# Antibody Fv variants against an HTH marR-type domain-containing protein

The target was an HTH marR-type domain-containing protein from Schmittlotzvirus: MTVKLTHAQVKCLRAIANTTWGIRLISLNASGFSVTTVMRLSMLGYVNVENALVTLTDKGKEFIRFSVN

The starting Fv (heavy-chain residues prefixed H:, light-chain residues L:, target residues unprefixed, each chain numbered sequentially): VH: EVQLVESGGGLVQPGGSLRLSCAASGYTSGKVAMNWVRQAPGKGLEWMGWILVIVGFIIYADSVKGRFTFSLDTSKSTAYLQMNSLRAEDTAVYYCARYDFETEGMYWGQGTLVTVSS VL: DIQMTQSPSSLSASVGDRVTITCKASQNIIEYLAWYQQKPGKAPKALIYSASNLQSGVPYRFSGSGSGTDFTLTISSLQPEDFATYYCQQQDKDPFTFGQGTKVEIK

Predicted starting complex, target first:
Amino acid sequence: MTVKLTHAQVKCLRAIANTTWGIRLISLNASGFSVTTVMRLSMLGYVNVENALVTLTDKGKEFIRFSVN
Amino acid sequence: EVQLVESGGGLVQPGGSLRLSCAASGYTSGKVAMNWVRQAPGKGLEWMGWILVIVGFIIYADSVKGRFTFSLDTSKSTAYLQMNSLRAEDTAVYYCARYDFETEGMYWGQGTLVTVSS
Amino acid sequence: DIQMTQSPSSLSASVGDRVTITCKASQNIIEYLAWYQQKPGKAPKALIYSASNLQSGVPYRFSGSGSGTDFTLTISSLQPEDFATYYCQQQDKDPFTFGQGTKVEIK
């Protein structure tokens, strides 16, 4: 039913949210986020990965809007 | 339903190069990673890295960084492993394996033997 | 990197025995763990995905349990075809590290 995000997934999602236009996958990886974490967020519907650019979906934006820190 | 066939293994001298192929057949789609895994004679499994099919993003294990290169030919549904500067310790059976992020399943090929010897 | 430690490294058992193999991760991997069976000269065969889900075509005598850091593969009644080496692999984050393997031998 409701999938609980891991600490790593939440941190990654917040890092993406701090960008205006999204962030490239290589930049997230260089910042210490596992590519697996990004792909899991994509499969859960929180982010899009298109041409190696990672952006929030509406679901991702909603999660960030209702979470604190 | 997905079948993976490795090819290109053989005997090669130290310092040599070899390219392995991993042809995927059957239905393939979605968010998948093509992994390379090797197993030295009598030893365990060693993850060498992967290539993320939808974007071509590659992660290498430290043990193979700089000498080995992964690539894809999506028109042929084939992944490649280019091995350069081969050493005796690279002697192993090389497997490709498809990891599907949706089903969380791993599907293995049959492996191809690479022997690095004088 | 996440270290995966299997116990035991080997065991001897008789047909019909209940066999338990454990796998411990150096950090929390939730349920992102797979189990494989490998016979000599053959590719690994997937048994369990996501800690407890039986792969299609795998006999029901195989089961997996655990979450977090401690995982177990159980064979409820060992059959002659089950003598093999078993590996766990974590799939929480790259690199997708393997345990060192557990060889199950005939007593």
């Amino acid at each position: 039913m409701t999938v609980k995000l891991t600490h790593a997934q939440v941190k990654c999602l917040r890092a993406i949210a701090n960008t205006t236009w999204g962030i490239r996958l290589i930049s997230l990886n260089a910042s210490g986020f596992s590519v697996t974490t990004v792909m899991r967020l994509s499969m859960l519907g929180y982010v899009n990965v298109e041409n190696a650019l990672v952006t929030l979906t509406d679901k991702g934006k909603e999660f960030i809007r209702f979470s604190v820190n | 339903e997905v079948q993976l066939v490795e090819s290109g293994g053989g005997l090669v001298q130290p310092g040599g190069s070899l390219r392995l192929s991993c042809a995927a057949s059957g239905y393939t789609s979605g968010k998948v990673a093509m992994n390379w895994v090797r197993q030295a004679p009598g030893k365990g499994l060693e993850w060498m890295g992967w290539i993320l099919v939808i974007v071509g993003f590659i992660i290498y294990a430290d043990s193979v960084k700089g000498r080995f290169t992964f690539s894809l030919d999506t028109s042929k549904s084939t992944a490649y492993l280019q091995m350069n500067s081969l050493r005796a310790e690279d002697t192993a059976v090389y497997y490709c394996a498809r990891y599907d992020f949706e089903t969380e399943g791993m599907y293995w090929g049959q492996g191809t033997l690479v022997t690095v010897s004088s | 990197d996440i270290q995966m430690t299997q116990s035991p490294s080997s065991l001897s058992a008789s047909v019909g025995d209940r066999v338990t193999i454990t796998c411990k991760a150096s950090q929390n991997i939730i349920e992102y763990l797979a189990w494989y069976q490998q016979k000599p000269g053959k590719a690994p065969k997937a048994l369990i995905y996501s800690a407890s889900n039986l792969q299609s075509g795998v006999p029901y005598r195989f089961s997996g349990s655990g979450s977090g850091t401690d995982f177990t593969l159980t064979i409820s009644s060992l059959q002659p075809e089950d003598f093999a080496t078993y590996y766990c692999q974590q799939q929480d984050k790259d690199p997708f590290t393997f345990g060192q393997g557990t060889k199950v031998e005939i007593k």

All structures and binding effects described here were computed rather than measured.

1. H:Ile54→Leu, in CDR-H2, was predicted to leave binding essentially unchanged. The isoleucine only grazed Met39 and Val49, and the leucine made no consistent contact, so there was apparently little to lose. The starting design remained the current lead.

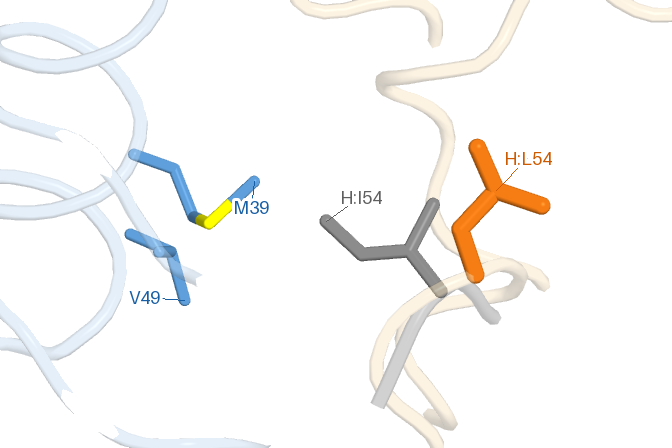
H:Ile54→Leu with Met39 and Val49, showing the old side chain in gray, the new one in orange and target residues in blue. Only one of the repeated predictions is pictured each time, with dashes for its possible hydrogen bonds; the text counts only contacts that most of the models share.

2. H:Val55→Thr + L:Ile30→Asp + L:Lys93→Ser was predicted to strengthen binding and became the current lead. In CDR-H2, H:Val55 had packed against Ala52, whereas threonine lay loosely near Leu25, Val49 and Ala52. The CDR-L1 contact with Thr6 and the CDR-L3 contact with Ser34 also became marginal. Looser contacts do not explain a gain, and no single replacement could be credited.

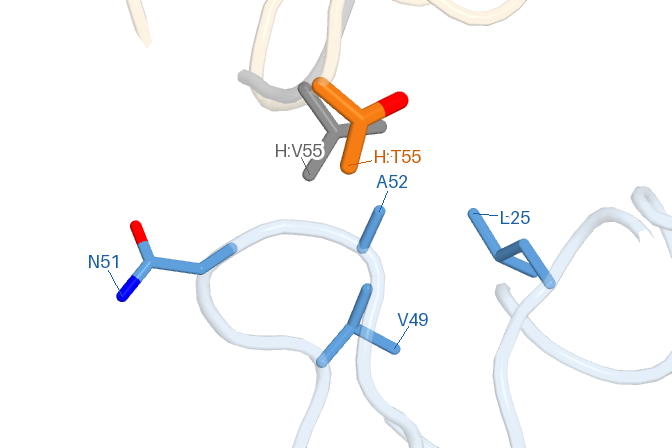
H:Val55→Thr with Leu25, Val49, Asn51 and Ala52.

3. With H:Lys31→His, in CDR-H1, predicted binding stayed about level, and the lead was retained. Histidine kept the lysine's packing on Met39 and Met43 and its hydrogen bond to Ser42, so it seemed to do much the same job. H:Phe101 traded contact with Met43 for Arg40.

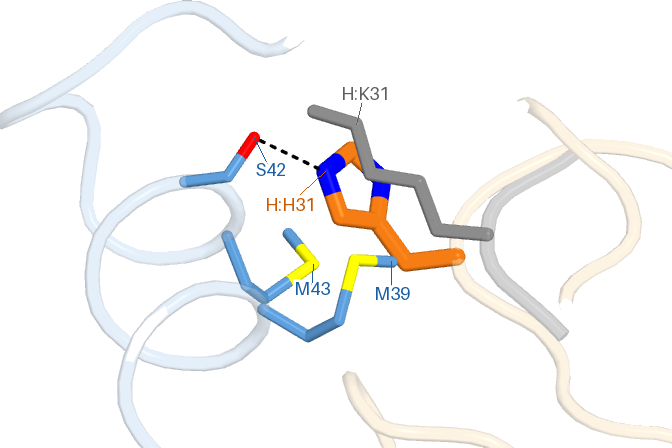
H:Lys31→His with Met39, Ser42 and Met43.

4. L:Gln91→Thr, in CDR-L3, had no appreciable predicted effect and was not kept. Both residues hydrogen-bonded to Arg40 through their backbone, which probably explains the tolerance for a shorter side chain.

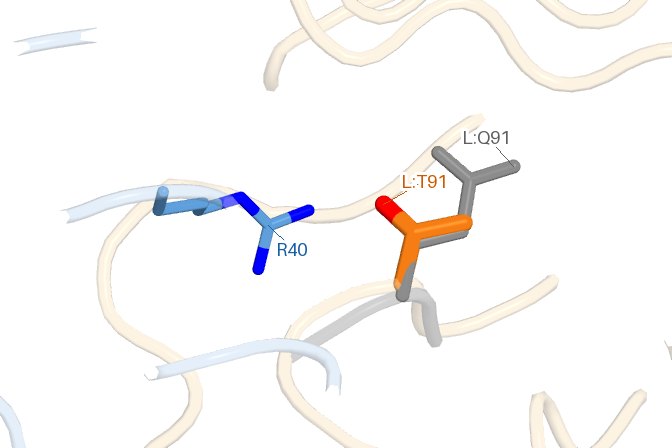
L:Gln91→Thr with Arg40.

5. H:Ile54→Leu + H:Glu102→Ala + L:Gln91→Thr was predicted neither to improve nor to impair binding. Position H:54 lost its packing on Met39 and Val49, and alanine at H:102, in CDR-H3, hardly reached Met43, against which the glutamate had rested. The L:91 backbone bond persisted, and H:Glu104 gained a salt bridge to Arg40, possibly offsetting the losses. The lead stood.

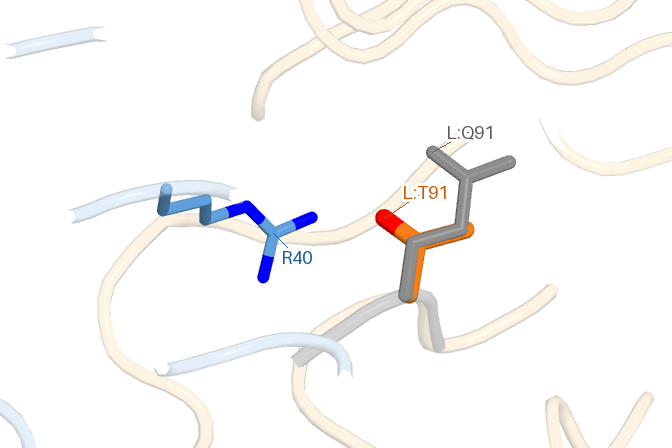
L:Gln91→Thr with Arg40.

6. L:Asp30→Gln made no real difference to predicted binding and was set aside. The longer, neutral side chain packed on Thr6, which aspartate had only brushed, suggesting that this contact was worth little.

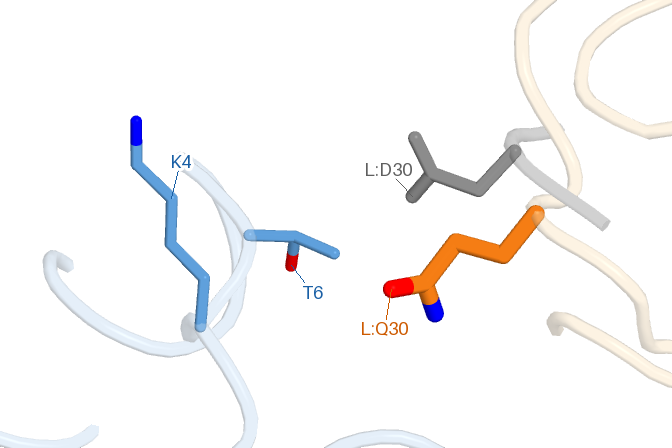
L:Asp30→Gln with Lys4 and Thr6.

7. Predicted binding was about the same with L:Gln91→Asn, so the lead did not change. The backbone bond to Arg40 survived again. H:Lys31 added packing on Ser42 and the H:Glu104 salt bridge to Arg40 appeared, without evident benefit.

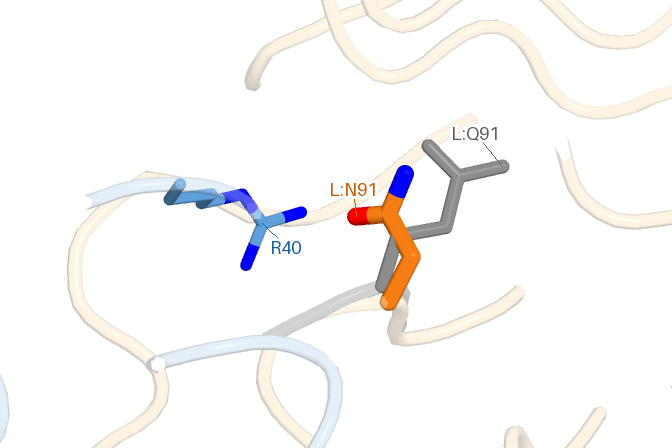
L:Gln91→Asn with Arg40.

8. H:Lys31→His + H:Ile54→Leu + L:Gln91→Thr was predicted to improve binding, and all three were carried forward. H:His31 held Ser42 and Met43 but no longer packed on Met39, H:Leu54 only skimmed Val49, and L:Thr91 kept the backbone bond. Arg40 gained the H:Glu104 salt bridge and packing from H:Phe101, which left Met43. Fuller enclosure of the arginine may have helped, since each of those contacts had appeared separately without a gain. Each replacement had been neutral alone, so the credit went to the combination.

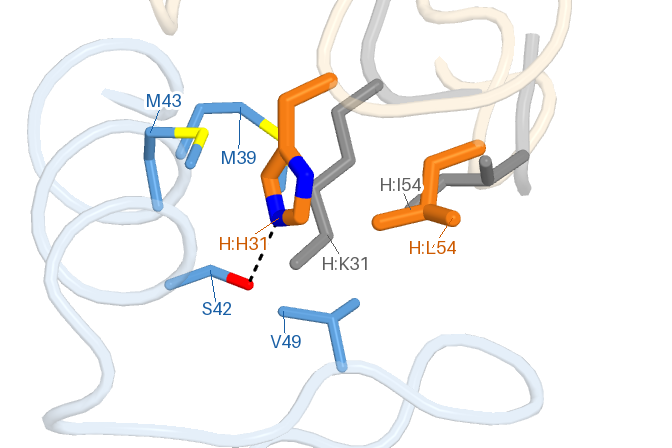
H:Lys31→His and H:Ile54→Leu with Met39, Ser42, Met43 and Val49.

9. H:His31→Phe + H:Thr55→Val + H:Glu102→Ala was predicted to weaken binding severely and was discarded. Phenylalanine still packed on Ser42 and Met43 but could not hydrogen-bond to the serine. H:Val55 remained peripheral, and H:Ala102 largely gave up Met43. Arg40 lost H:Phe101 and a backbone bond from L:Asp92, and Ser34 lost its bond to L:Asp94. New contacts from H:Ile59 to Val35 and from L:Tyr32 to Thr6 and Gln9 did not compensate. The missing Ser42 bond and the disturbance around Arg40 were plausible causes, though neither was isolated.

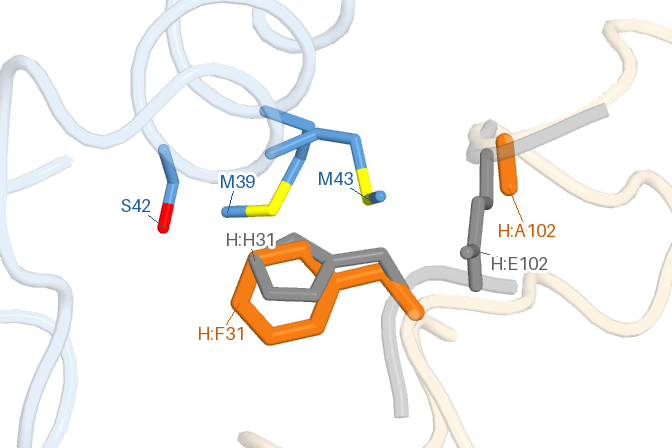
H:His31→Phe and H:Glu102→Ala with Met39, Ser42 and Met43.

10. H:Ala33→Leu, in CDR-H1, was predicted to strengthen binding and gave the new current lead. Alanine had made no stable contact, and leucine only just reached Thr36. Around it, however, H:Leu54 packed on Val49, H:Phe101 regained Met43, and the L:Asp92 backbone bonded to Thr36. H:His31 lost packing on Ser42, and L:Asp94 lost hydrogen bonds to Ser34 and Thr36. The larger hydrophobic side chain probably acted indirectly, filling space and settling neighboring loops against the target helix.

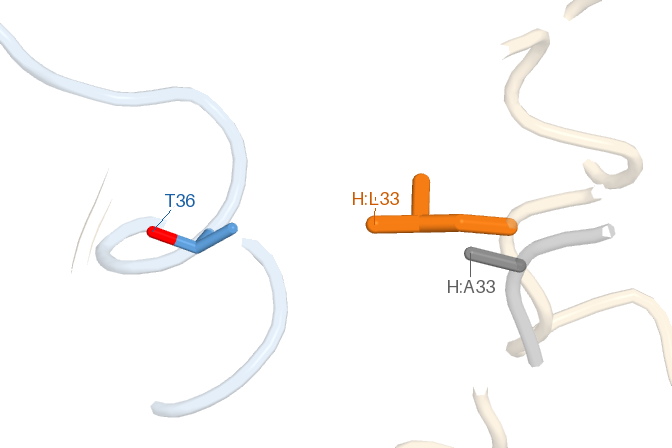
H:Ala33→Leu with Thr36.

11. H:His31→Tyr + H:Phe101→Thr + H:Glu102→Ile was predicted to impair binding greatly and was dropped. Tyrosine preserved the histidine's contacts, including the Ser42 bond, and isoleucine still packed on Met43. In CDR-H3, though, the phenylalanine ring had covered Thr36, Met39, Arg40 and Met43, whereas threonine scarcely reached that surface. Removing a broad ring from a methionine-rich helix face was the likeliest cause, although it was not tested alone.

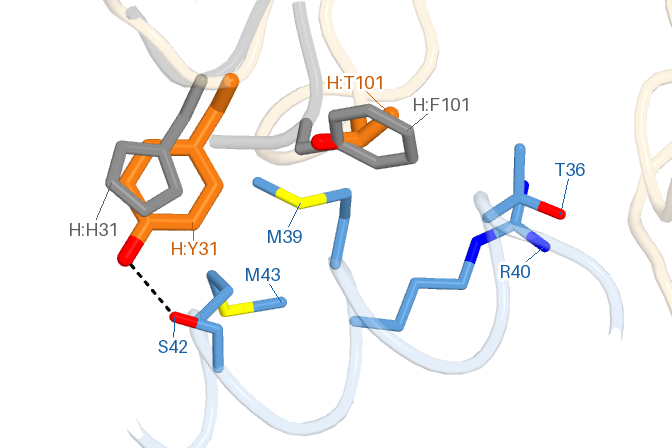
H:His31→Tyr and H:Phe101→Thr with Thr36, Met39, Arg40, Ser42 and Met43.

12. H:Leu52→Ile, in CDR-H2, was predicted to weaken binding, and leucine stayed. Isoleucine kept the packing on Met39 and added Val35, while H:His31 regained packing on Ser42. These contacts do not account for the loss; branching closer to the backbone may have fitted less comfortably.

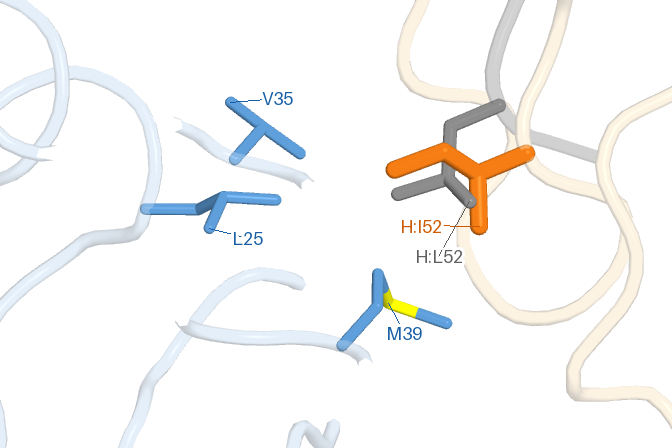
H:Leu52→Ile with Leu25, Val35 and Met39.

13. H:Tyr99→Phe, in CDR-H3, left predicted binding much as it was and was not adopted. Removing the hydroxyl abolished a hydrogen bond to Arg40, leaving only a glancing contact. The arginine's other polar partners presumably sufficed.

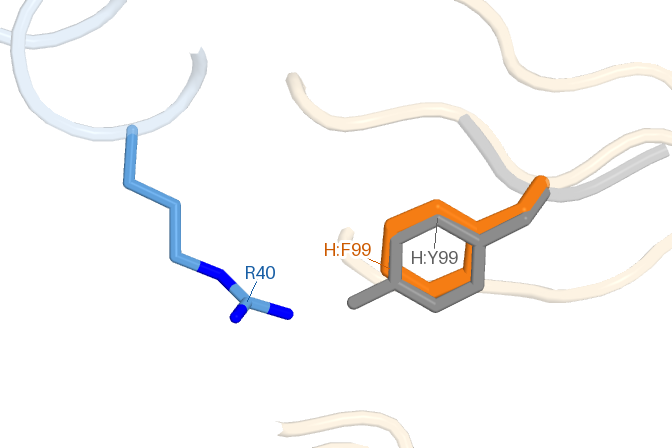
H:Tyr99→Phe with Arg40.

14. H:Glu102→Ala alone was predicted to be neutral, and the lead was kept. Most of the packing on Met43 disappeared at no evident cost, as in variant 5. This made it a less likely cause of the loss in variant 9.

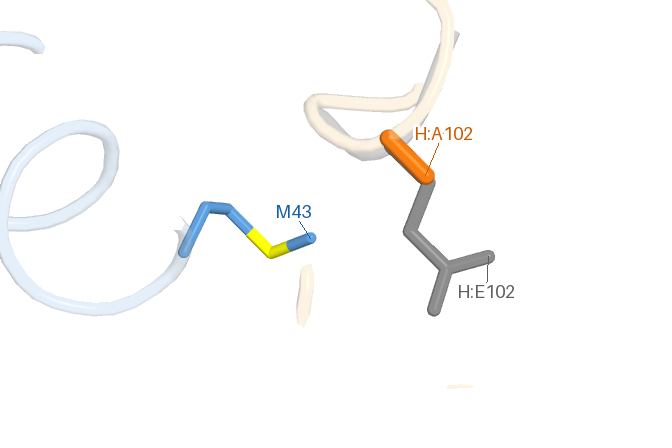
H:Glu102→Ala with Met43.

15. For H:Leu54→Tyr + L:Ser93→Gly + L:Asp94→Tyr, binding was predicted to weaken sharply, and the lead stood. The bulkier H:Tyr54 only grazed Met39 and Val49, where leucine had packed. In CDR-L3, glycine lost the serine's faint contacts with Ser34 and Thr36, and L:Tyr94 bonded to the Val35 backbone, whereas aspartate had merely brushed Ser34. H:Phe57 lost Asn29, and L:Asp92 lost its backbone bond to Arg40. A flexible glycine beside a large ring may have unsettled CDR-L3, but the effects could not be separated.

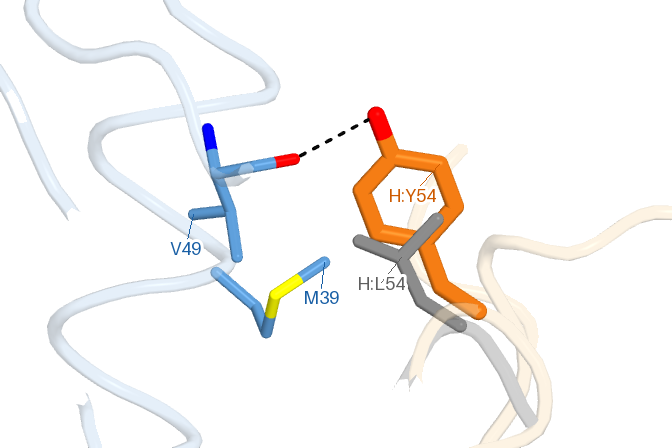
H:Leu54→Tyr with Met39 and Val49.

16. H:Trp50→Arg + H:Ile59→His + L:Thr91→Asp was predicted to impair binding and was not kept. In CDR-H2, arginine still packed on Val35 but put a charge where an aromatic ring had met that nonpolar residue, and histidine lost the isoleucine's slight contact with Asn29. L:Asp91 kept the backbone bond and added a salt bridge to Arg40, but the H:Glu104 bridge vanished, as did the bond from H:His31 to Ser42. The two carboxylates may have competed for the arginine, although any of the replacements could have caused the loss.

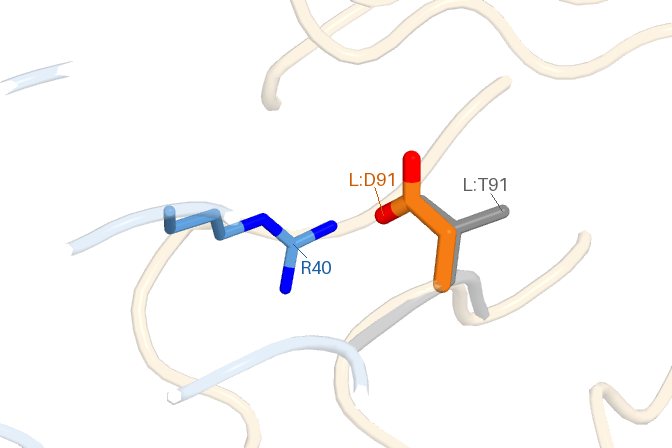
L:Thr91→Asp with Arg40.

The best design was variant 10, predicted to bind far more strongly than the start, with a confidently modelled interface. It carried H:Lys31→His + H:Ala33→Leu + H:Ile54→Leu + H:Val55→Thr + L:Ile30→Asp + L:Gln91→Thr + L:Lys93→Ser.

Final sequences: VH: EVQLVESGGGLVQPGGSLRLSCAASGYTSGHVLMNWVRQAPGKGLEWMGWILVLTGFIIYADSVKGRFTFSLDTSKSTAYLQMNSLRAEDTAVYYCARYDFETEGMYWGQGTLVTVSS VL: DIQMTQSPSSLSASVGDRVTITCKASQNIDEYLAWYQQKPGKAPKALIYSASNLQSGVPYRFSGSGSGTDFTLTISSLQPEDFATYYCQQTDSDPFTFGQGTKVEIK

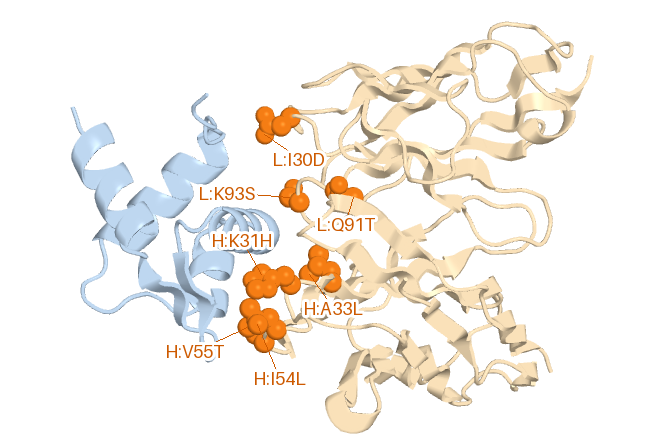
The final complex, with the target in pale blue, the binder in pale orange and side chains that differ from the start as orange spheres.

For this target, the predictions favored hydrophobic cover of the helix running from Val35 to Met43. That meant a broad ring at H:101 across Thr36, Met39, Arg40 and Met43, leucine at H:52 against Met39, and leucine rather than alanine at H:33. H:Trp50 covered Val35, H:Leu54 met Met39 and Val49, and H:Phe57, never varied, spanned Leu25, Ile26, Asn29 and Val35.

The polar contacts centered on Arg40, held by H:Glu104, the backbones of L:91 and L:92, and packing from L:Tyr32. At H:31, the favored side chains could both pack near Met43 and hydrogen-bond to Ser42. Position L:91 accepted glutamine, asparagine or threonine, while the H:Tyr99 hydroxyl, the H:Glu102 side chain and contact with Thr6 appeared dispensable.

The predictions argued directly against isoleucine at H:52. On evidence from combined replacements only, they also disfavored shrinking H:101, removing hydrogen bonding at H:31, placing a charge at H:50 or an extra acid beside Arg40, and introducing tyrosine at H:54 or glycine and tyrosine at L:93 and L:94.